How a nanobody meets a mixed charged and greasy surface on a polymerase V subunit

How does one small protein surface satisfy a neighbour that is greasy in one place and charged in the next? The target is the translesion error-prone DNA polymerase V autoproteolytic subunit from bacteria. The site considered here sets oily residues (Leu103, Phe110, Leu124, Phe131, Val132) close to a positive charge, Arg80, and two negative ones, Glu126 and Asp129. Any side chain facing it must match its own patch without spoiling the next.

Target sequence: MYSESIQDIYQPHHKNALSSENQHPVSSGFPSPADNYTEQTLDLNQQLIRHPSSSFLMRVQGDSMDNAGIHDGDLLVVDRAIQPEPGKVVIAAINGDLTVKRLTLYQGQFWLTPENPRYRPVPLNEFNDSFVWGVVVHVIHSL

The binder is a nanobody, a single antibody domain that makes contact mainly through three loops, CDR1, CDR2 and CDR3. Residues are numbered sequentially along each chain, so the numbers can differ from standard antibody schemes.

Starting nanobody sequence: QVQLQESGGGLVQPGGSLRLSCAASGTTSSIRNMGWYRQAPGKERELVASIYRDGSIYYAESVEGRFTISRDNVKNTLYLQMNSLKPEDTAMYYCRDYRGLSWGQGTQVTVSS

Folding the sequences together gives this model.
Amino acid sequence: MYSESIQDIYQPHHKNALSSENQHPVSSGFPSPADNYTEQTLDLNQQLIRHPSSSFLMRVQGDSMDNAGIHDGDLLVVDRAIQPEPGKVVIAAINGDLTVKRLTLYQGQFWLTPENPRYRPVPLNEFNDSFVWGVVVHVIHSL
Amino acid sequence: QVQLQESGGGLVQPGGSLRLSCAASGTTSSIRNMGWYRQAPGKERELVASIYRDGSIYYAESVEGRFTISRDNVKNTLYLQMNSLKPEDTAMYYCRDYRGLSWGQGTQVTVSS
């Protein structure tokens, strides 16, 4: 049985990129449609990365989180500065290997719980050398 | 089970300094992946600083440059040096171990004139 793993780890560009503050909205024609809102640009890093110095992009390998909508090949936005809490999806280290699981609390014990019945939960403790590495805040899934 | 005990809080004037300690027991290995958190009245608990085994350290923007997280693996103790304290730093401060996600009991820091 294969466990899910993290294939690649990237850091986003997190310096204040010298965005062109004079960026001209792209618009064709000027019969203004009423309330066509808006021709502003959207910077995905600014939208998705709240704490640039603690944020990472990670590629998922495997299917242990399929029922949570996280699939093989997906890109995760992970933040190491967000508090882990029950119900959040986390990156956990288990014996030095990174994996993605849902953090759950059952009878006073935190668990690293897959969202796929083929896999079993793993307790979060020092016996399996496990700890929460960071919190997943976004999934980017290609169609 | 890791047990955590914070100490070093108190009443201090603005601009003052405090050093918080978090002693860990009930574990056979050194504490490595840890964080300090704080909770002001009426607010949610928020991260102040984290330190990881790989050497990574992260600070909340509101404390960067004023607070320093460190650990002593021999004493199994996490520290938070807090300088240039402001009234908005008033809160209950907690340490947390990321292996079992244990919390300490907290230590109160009050910054007022």

In the starting model, the nanobody's Asp54 pairs with target Arg80, its Arg99 pairs with Glu126, and its Leu101 sits among the oily residues. All structures and outcomes here are computed by a prediction model, not measured, and real binding may differ. Each round is compared with the parent sequence, the best design so far.

1. Problem: Tyr58, in CDR2, is replaced by a larger aromatic residue, Tyr58Trp. Does the surface accept the extra bulk? Solution: The variant is far less likely to bind, by the model, and the parent sequence stays. Tyr58 rests against target Ser53, Ser54 and Arg80. With Trp58 the model finds no placement it trusts, so there are no new contacts to read. One possible reason is that the bigger ring system, which also lacks tyrosine's hydroxyl, fits poorly beside two small serines.

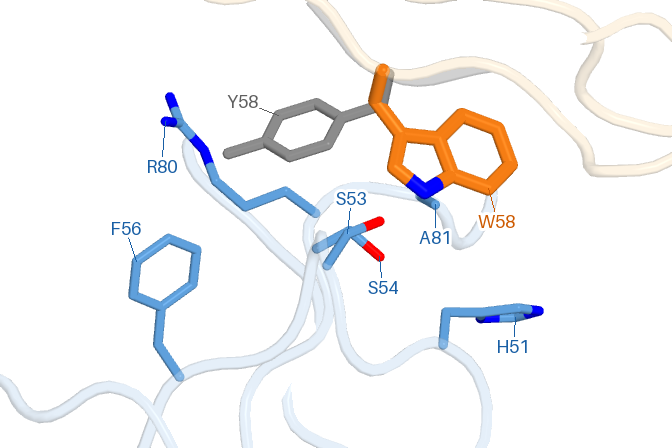
Close-up of Tyr58Trp laid onto the earlier design's pose, with the old side chain gray, the new one orange and target residues His51, Ser53, Ser54, Phe56, Arg80 and Ala81 blue. Dashes in these pictures mark polar contacts in a single prediction; the text goes by what most predictions agree on, which may be fewer bonds.

2. Problem: Two loops change together in Asp54Thr/Leu101Asn. A charged CDR2 residue becomes neutral, and an oily CDR3 residue becomes polar. What happens to the interface? Solution: It ranks far worse, and the parent sequence is kept. Asp54 forms a salt bridge with target Arg80, while Leu101 lies against Pro84, Leu103, Phe110, Leu124 and Val132. Neither replacement gets a reliable modelled position. Losing a charge pair and an oily contact at once could plausibly explain the drop, but the round cannot say which loss matters more.

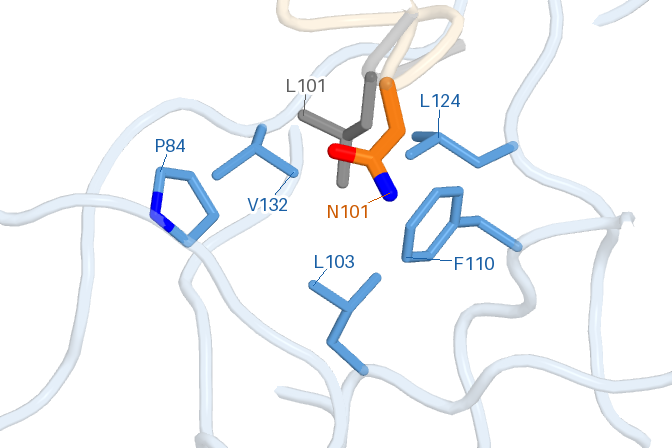
Close-up of Leu101Asn laid onto the earlier design's pose, with target residues Pro84, Leu103, Phe110, Leu124 and Val132.

3. Problem: Next comes Arg99Trp/Gly100Asp, at neighbouring positions in CDR3. A positive charge gives way to a large aromatic, and the smallest residue gives way to an acid. Can the loop adapt? Solution: By the model, this pair is far less likely to bind, so the parent sequence is unchanged. Arg99 makes a salt bridge with target Glu126, and Gly100 only grazes Phe110 and Leu124. The variant has no dependable pose. An acid placed near oily residues is a likely burden, though the two substitutions are not separated here.

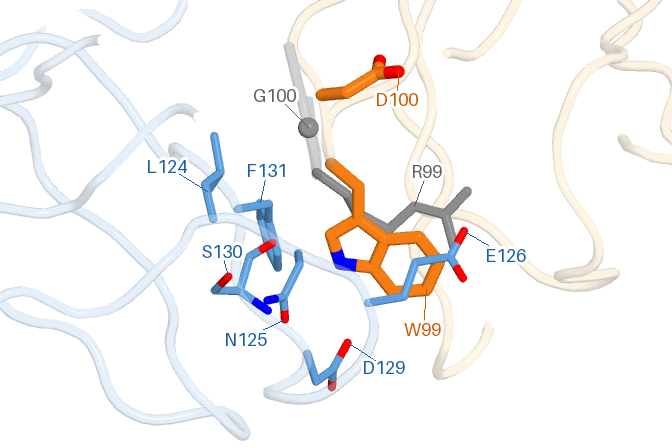
Close-up of Arg99Trp/Gly100Asp, with target residues Leu124, Asn125, Glu126, Asp129, Ser130 and Phe131.

4. Problem: Ser50, in CDR2, has only a slight contact with target Arg80. What does a negative charge do there, in Ser50Asp? Solution: The design ranks better and becomes the new parent sequence. Asp50 forms a salt bridge with Arg80, which is probably the main benefit, since opposite charges attract. The whole pose also shifts. The nanobody's Arg32 now pairs with Asp129 and Asn33 hydrogen-bonds to it, while Tyr37 and Leu47 give up their packing on Gln83 and Ala81.

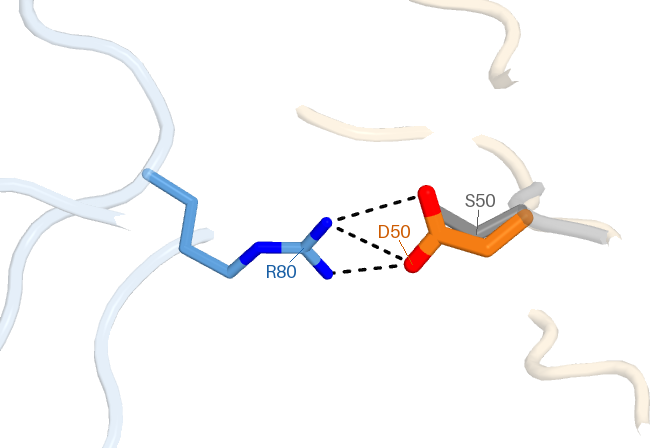
Close-up of Ser50Asp, the old binder laid onto the new pose, with target residue Arg80.

5. Problem: Ile57 lies in CDR2 but has no steady contact with the target. Does it matter if this oily residue becomes a polar one, in Ile57Thr? Solution: Hardly at all: the variant ranks about the same, and the parent sequence stays. Thr57 has no steady contact either. Tyr37 gains some packing against target Arg80, but that brings no clear change in rank. A position that does not touch the target may simply have little influence on it.

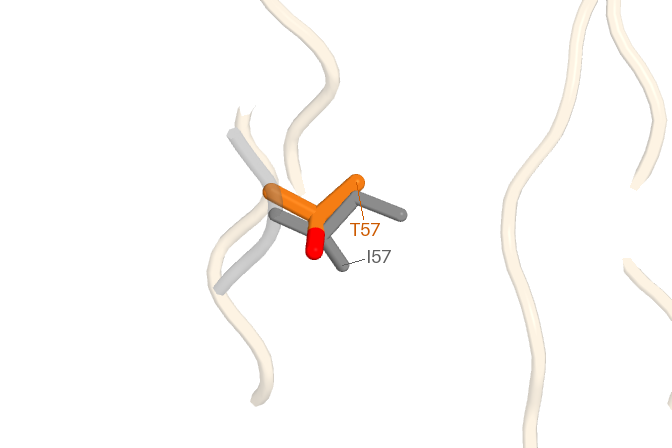
Close-up of Ile57Thr, with no target residue close enough to be drawn.

6. Problem: Arg53, in CDR2, carries a positive charge. Would glutamine, still polar but neutral, do the same job in Arg53Gln? Solution: No; the variant is less likely to bind, by the model, and is not carried forward. Arg53 forms a salt bridge with target Asp129 and a hydrogen bond to Asn95. Gln53 merely brushes Asp129, and Asn33 loses its hydrogen bond to that same residue. The missing charge is the likeliest reason, because glutamine cannot form a salt bridge.

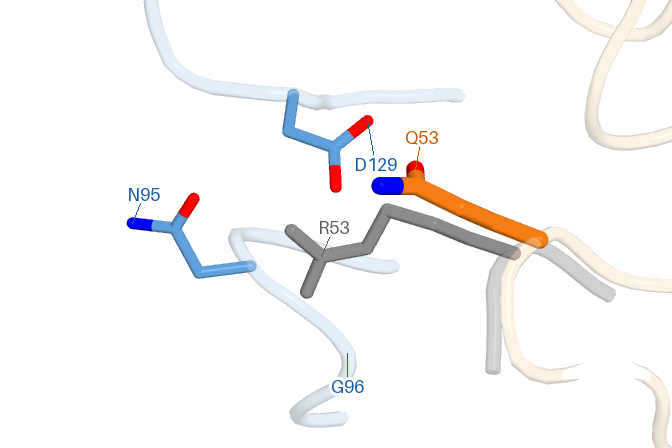
Close-up of Arg53Gln, with target residues Asn95, Gly96 and Asp129.

7. Problem: Suppose histidine takes the same place while a CDR1 residue turns oily, in Thr27Ile/Arg53His. Does the design hold up? Solution: It ranks worse, leaving the parent sequence in place. Thr27 had only a marginal contact with target Glu126, and Ile27 has no steady one. His53 loses the salt bridge with Asp129 and the hydrogen bond to Asn95, much as glutamine did. Histidine is smaller than arginine and less reliably charged, which may be why. The share due to Thr27Ile remains unknown.

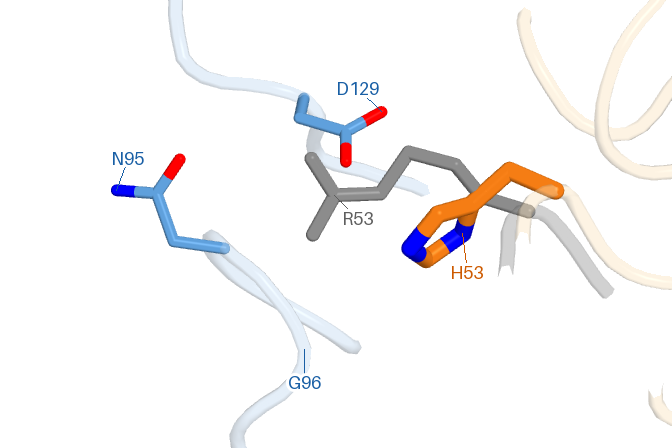
Close-up of Arg53His, with target residues Asn95, Gly96 and Asp129.

8. Problem: Arg32Lys/Asp50Ser keeps the positive charge in CDR1 but returns position 50 to its original serine. Is that enough? Solution: The model makes it less likely to bind, and the parent sequence remains. Arg32 had paired with target Asp129 and hydrogen-bonded to the backbone of Glu126; Lys32 holds neither steadily. Ser50 loses the salt bridge with Arg80, and the pose shifts. Removing that charge pair probably contributes, given round 4, but the effect of Arg32Lys cannot be separated.

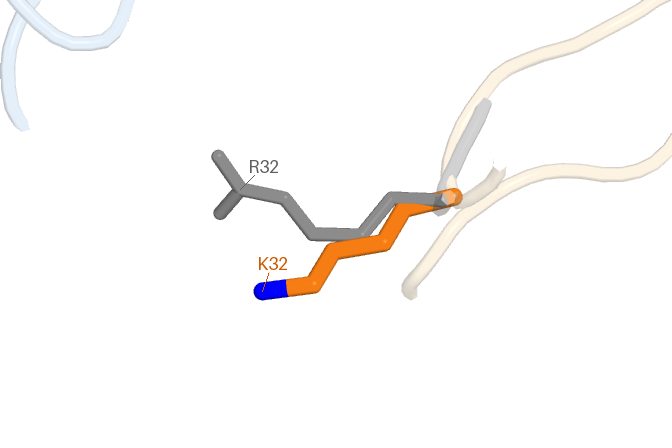
Close-up of Arg32Lys, the old binder laid onto the new pose, with no target residue close enough to be drawn.

9. Problem: Ser29Asn/Arg53Gln puts a larger polar residue in CDR1 beside a substitution already seen in round 6. Can the first make up for the second? Solution: Not by the model, which ranks the pair worse, so nothing is carried forward. Ser29 hydrogen-bonds to target Glu126, whereas Asn29 has no steady contact. Gln53 again lacks the salt bridge with Asp129. The lost charge at position 53 likely accounts for part of the decline, and what Ser29Asn adds is unclear.

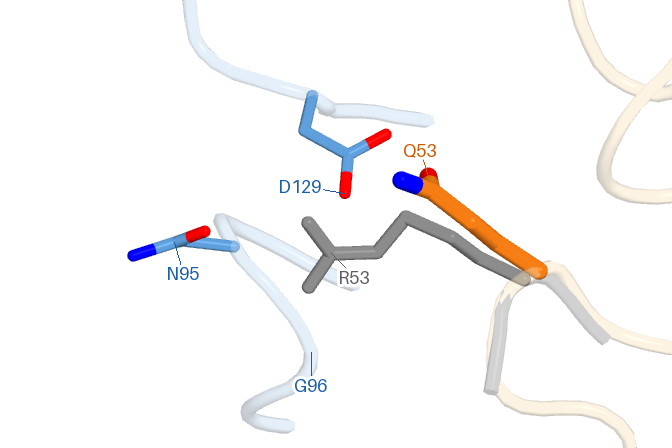
Close-up of Arg53Gln, with target residues Asn95, Gly96 and Asp129.

10. Problem: Tyr98, in CDR3, is both aromatic and polar. Is oiliness alone enough here, in Tyr98Leu? Solution: Apparently not. The variant ranks worse, and the parent sequence stands. Tyr98 hydrogen-bonds to target Arg80 and lies against Phe131. Leu98 keeps the contact with Phe131 but, having no polar group in its side chain, cannot replace the hydrogen bond. That is the simplest reading, although Asn33 also loses its bond to Asp129.

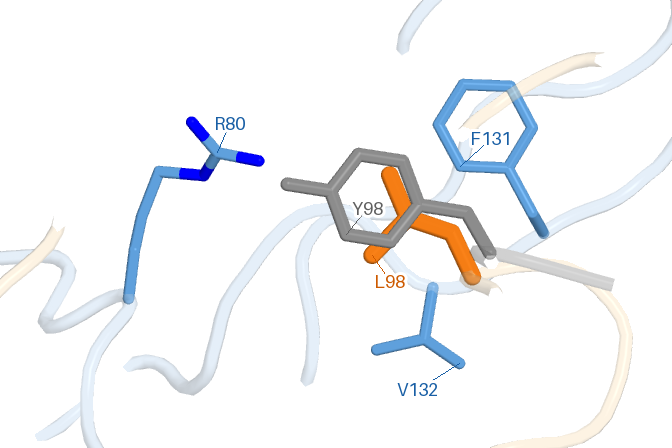
Close-up of Tyr98Leu, with target residues Arg80, Phe131 and Val132.

11. Problem: Tyr52 sits in CDR2, facing target Phe131 and Trp133. What if it shrinks to a small oily residue, in Tyr52Val? Solution: The design becomes far less likely to bind, by the model, and is set aside. Tyr52 hydrogen-bonds to Arg80 and Trp133 and packs against Phe131 and Trp133. Val52 does no more than skim Phe131. Losing both the ring and its hydroxyl probably costs a great deal. Other contacts go too, including that of Leu101 with Val132.

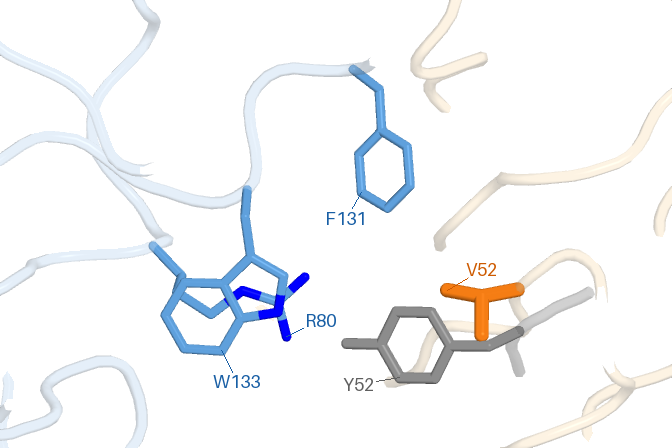
Close-up of Tyr52Val, with target residues Arg80, Phe131 and Trp133.

12. Problem: Arg99, in CDR3, pairs with target Glu126. Should a salt bridge be given up for an oily side chain, in Arg99Leu? Solution: This one ranks better and becomes the parent sequence. Leu99 loses the charge pair but settles against Leu124, Asn125 and Glu126. Its match with oily Leu124 may outweigh the lost salt bridge. The gain comes even though Arg32 and Asn33 lose their contacts with Asp129; meanwhile Arg96 gains hydrogen bonds to the backbone of Arg80 and Ile82.

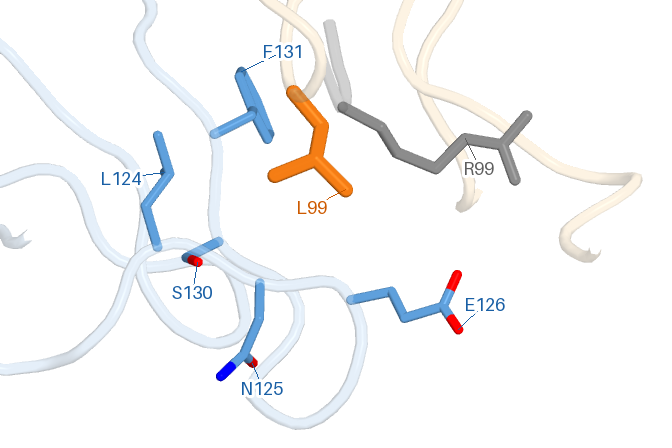
Close-up of Arg99Leu, with target residues Leu124, Asn125, Glu126, Ser130 and Phe131.

13. Problem: Position 50 changes again, from an acid to a large aromatic, in Asp50Tyr. Can a ring stand in for the charge? Solution: It ranks far worse, and Asp50 stays in the parent sequence. The salt bridge with target Arg80 disappears, and Tyr50 has no steady contact of its own. The likely reason is that neutral tyrosine cannot pair with arginine as aspartate does. The pose shifts as well, and Asn33 loses its packing on Phe131.

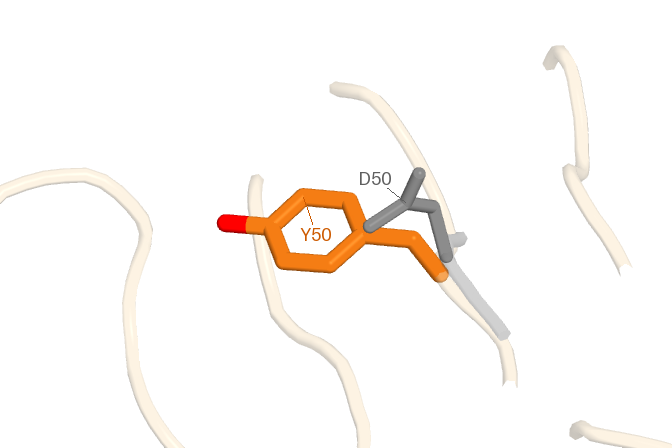
Close-up of Asp50Tyr, the old binder laid onto the new pose, with no target residue close enough to be drawn.

14. Problem: If valine is too small at position 52, would the longer, flexible methionine serve in Tyr52Met? Solution: The model again says far less likely to bind, and the parent sequence is retained. Met52 does reach target Phe131, yet it loses the hydrogen bonds to Arg80 and Trp133 and the packing on Trp133. As with valine, the side chain has neither a ring nor a hydroxyl, which may be what counts. Tyr98 also loses its backbone pairing with Val132.

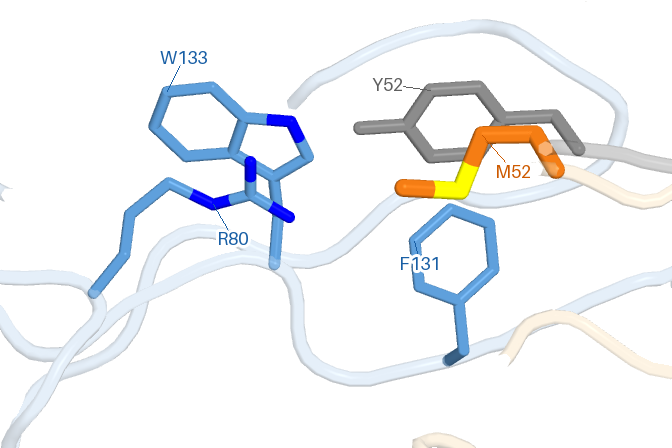
Close-up of Tyr52Met, with target residues Arg80, Phe131 and Trp133.

15. Problem: Asn33Met/Leu101Thr makes a CDR1 residue oilier and a CDR3 residue more polar. Do the two balance? Solution: They do not; the pair ranks far worse and is dropped. Met33 still packs on target Phe131, as Asn33 did. Thr101 keeps its backbone hydrogen bond to Gln83 but loses the side-chain packing on Pro84, Phe110 and Val132. That loss of oily contact is the more visible suspect, though neither substitution is tested alone.

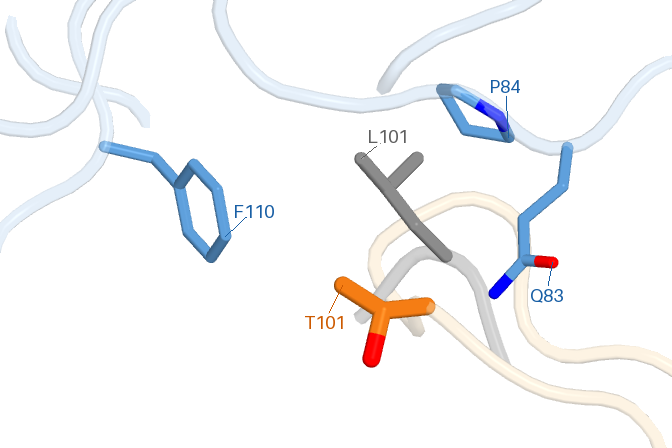
Close-up of Leu101Thr, the old binder laid onto the new pose, with target residues Gln83, Pro84 and Phe110.

16. Problem: Ser30Thr/Ile57Thr changes two loop residues, one in CDR1 and one in CDR2, that have no steady contact with the target. Can such a pair matter? Solution: By the model it can: the design ranks better and becomes the parent sequence. Neither new threonine gains a steady contact, so the contacts do not explain the result. Ile57Thr alone made little difference in round 5, but against an earlier parent, so the credit cannot be assigned with confidence.

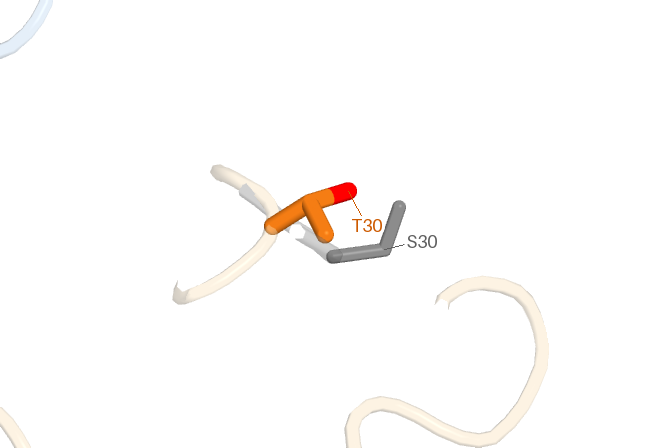
Close-up of Ser30Thr, with no target residue close enough to be drawn.

The best design overall is the one from round 16, which carries Ser50Asp, Arg99Leu and Ser30Thr/Ile57Thr. It ranks far better than the starting nanobody, and the model is confident of its interface.

Final nanobody sequence: QVQLQESGGGLVQPGGSLRLSCAASGTTSTIRNMGWYRQAPGKERELVADIYRDGSTYYAESVEGRFTISRDNVKNTLYLQMNSLKPEDTAMYYCRDYLGLSWGQGTQVTVSS

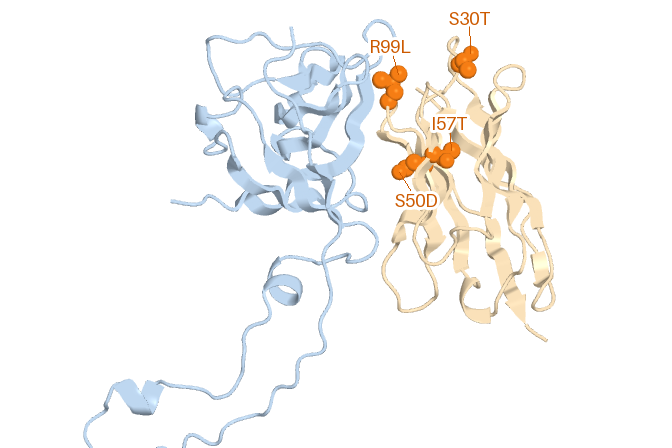
The whole final complex, with the target pale blue, the binder pale orange and the side chains that differ from the start shown as orange spheres.

What, then, do the predictions favor against this target? At position 50 they favor an acid facing target Arg80; serine and tyrosine both lose that salt bridge, though serine's return was tested alongside another substitution. At position 53 they favor arginine, paired with Asp129, over glutamine or histidine. Tyrosine suits position 52, where it meets Phe131 and Trp133, and oily replacements cost a great deal. It also suits position 98, where it combines packing on Phe131 with a hydrogen bond to Arg80. Position 58 appears to prefer tyrosine to tryptophan.

In CDR3, leucine at position 99 does better than arginine beside Leu124, while tryptophan there failed only together with Gly100Asp, so its own effect is open. Leucine at 101 fits the oily patch of Phe110, Leu124 and Val132. Polar replacements there ranked far worse, but always with a second substitution, so that advice is probable rather than settled. The predictions thus favor avoiding three things: neutralizing the charges that face Arg80 and Asp129, stripping the tyrosines of their rings and hydroxyls, and placing polar groups against the oily patch. Positions without direct contact, such as 30 and 57, may still be worth testing, even when the contacts cannot say why.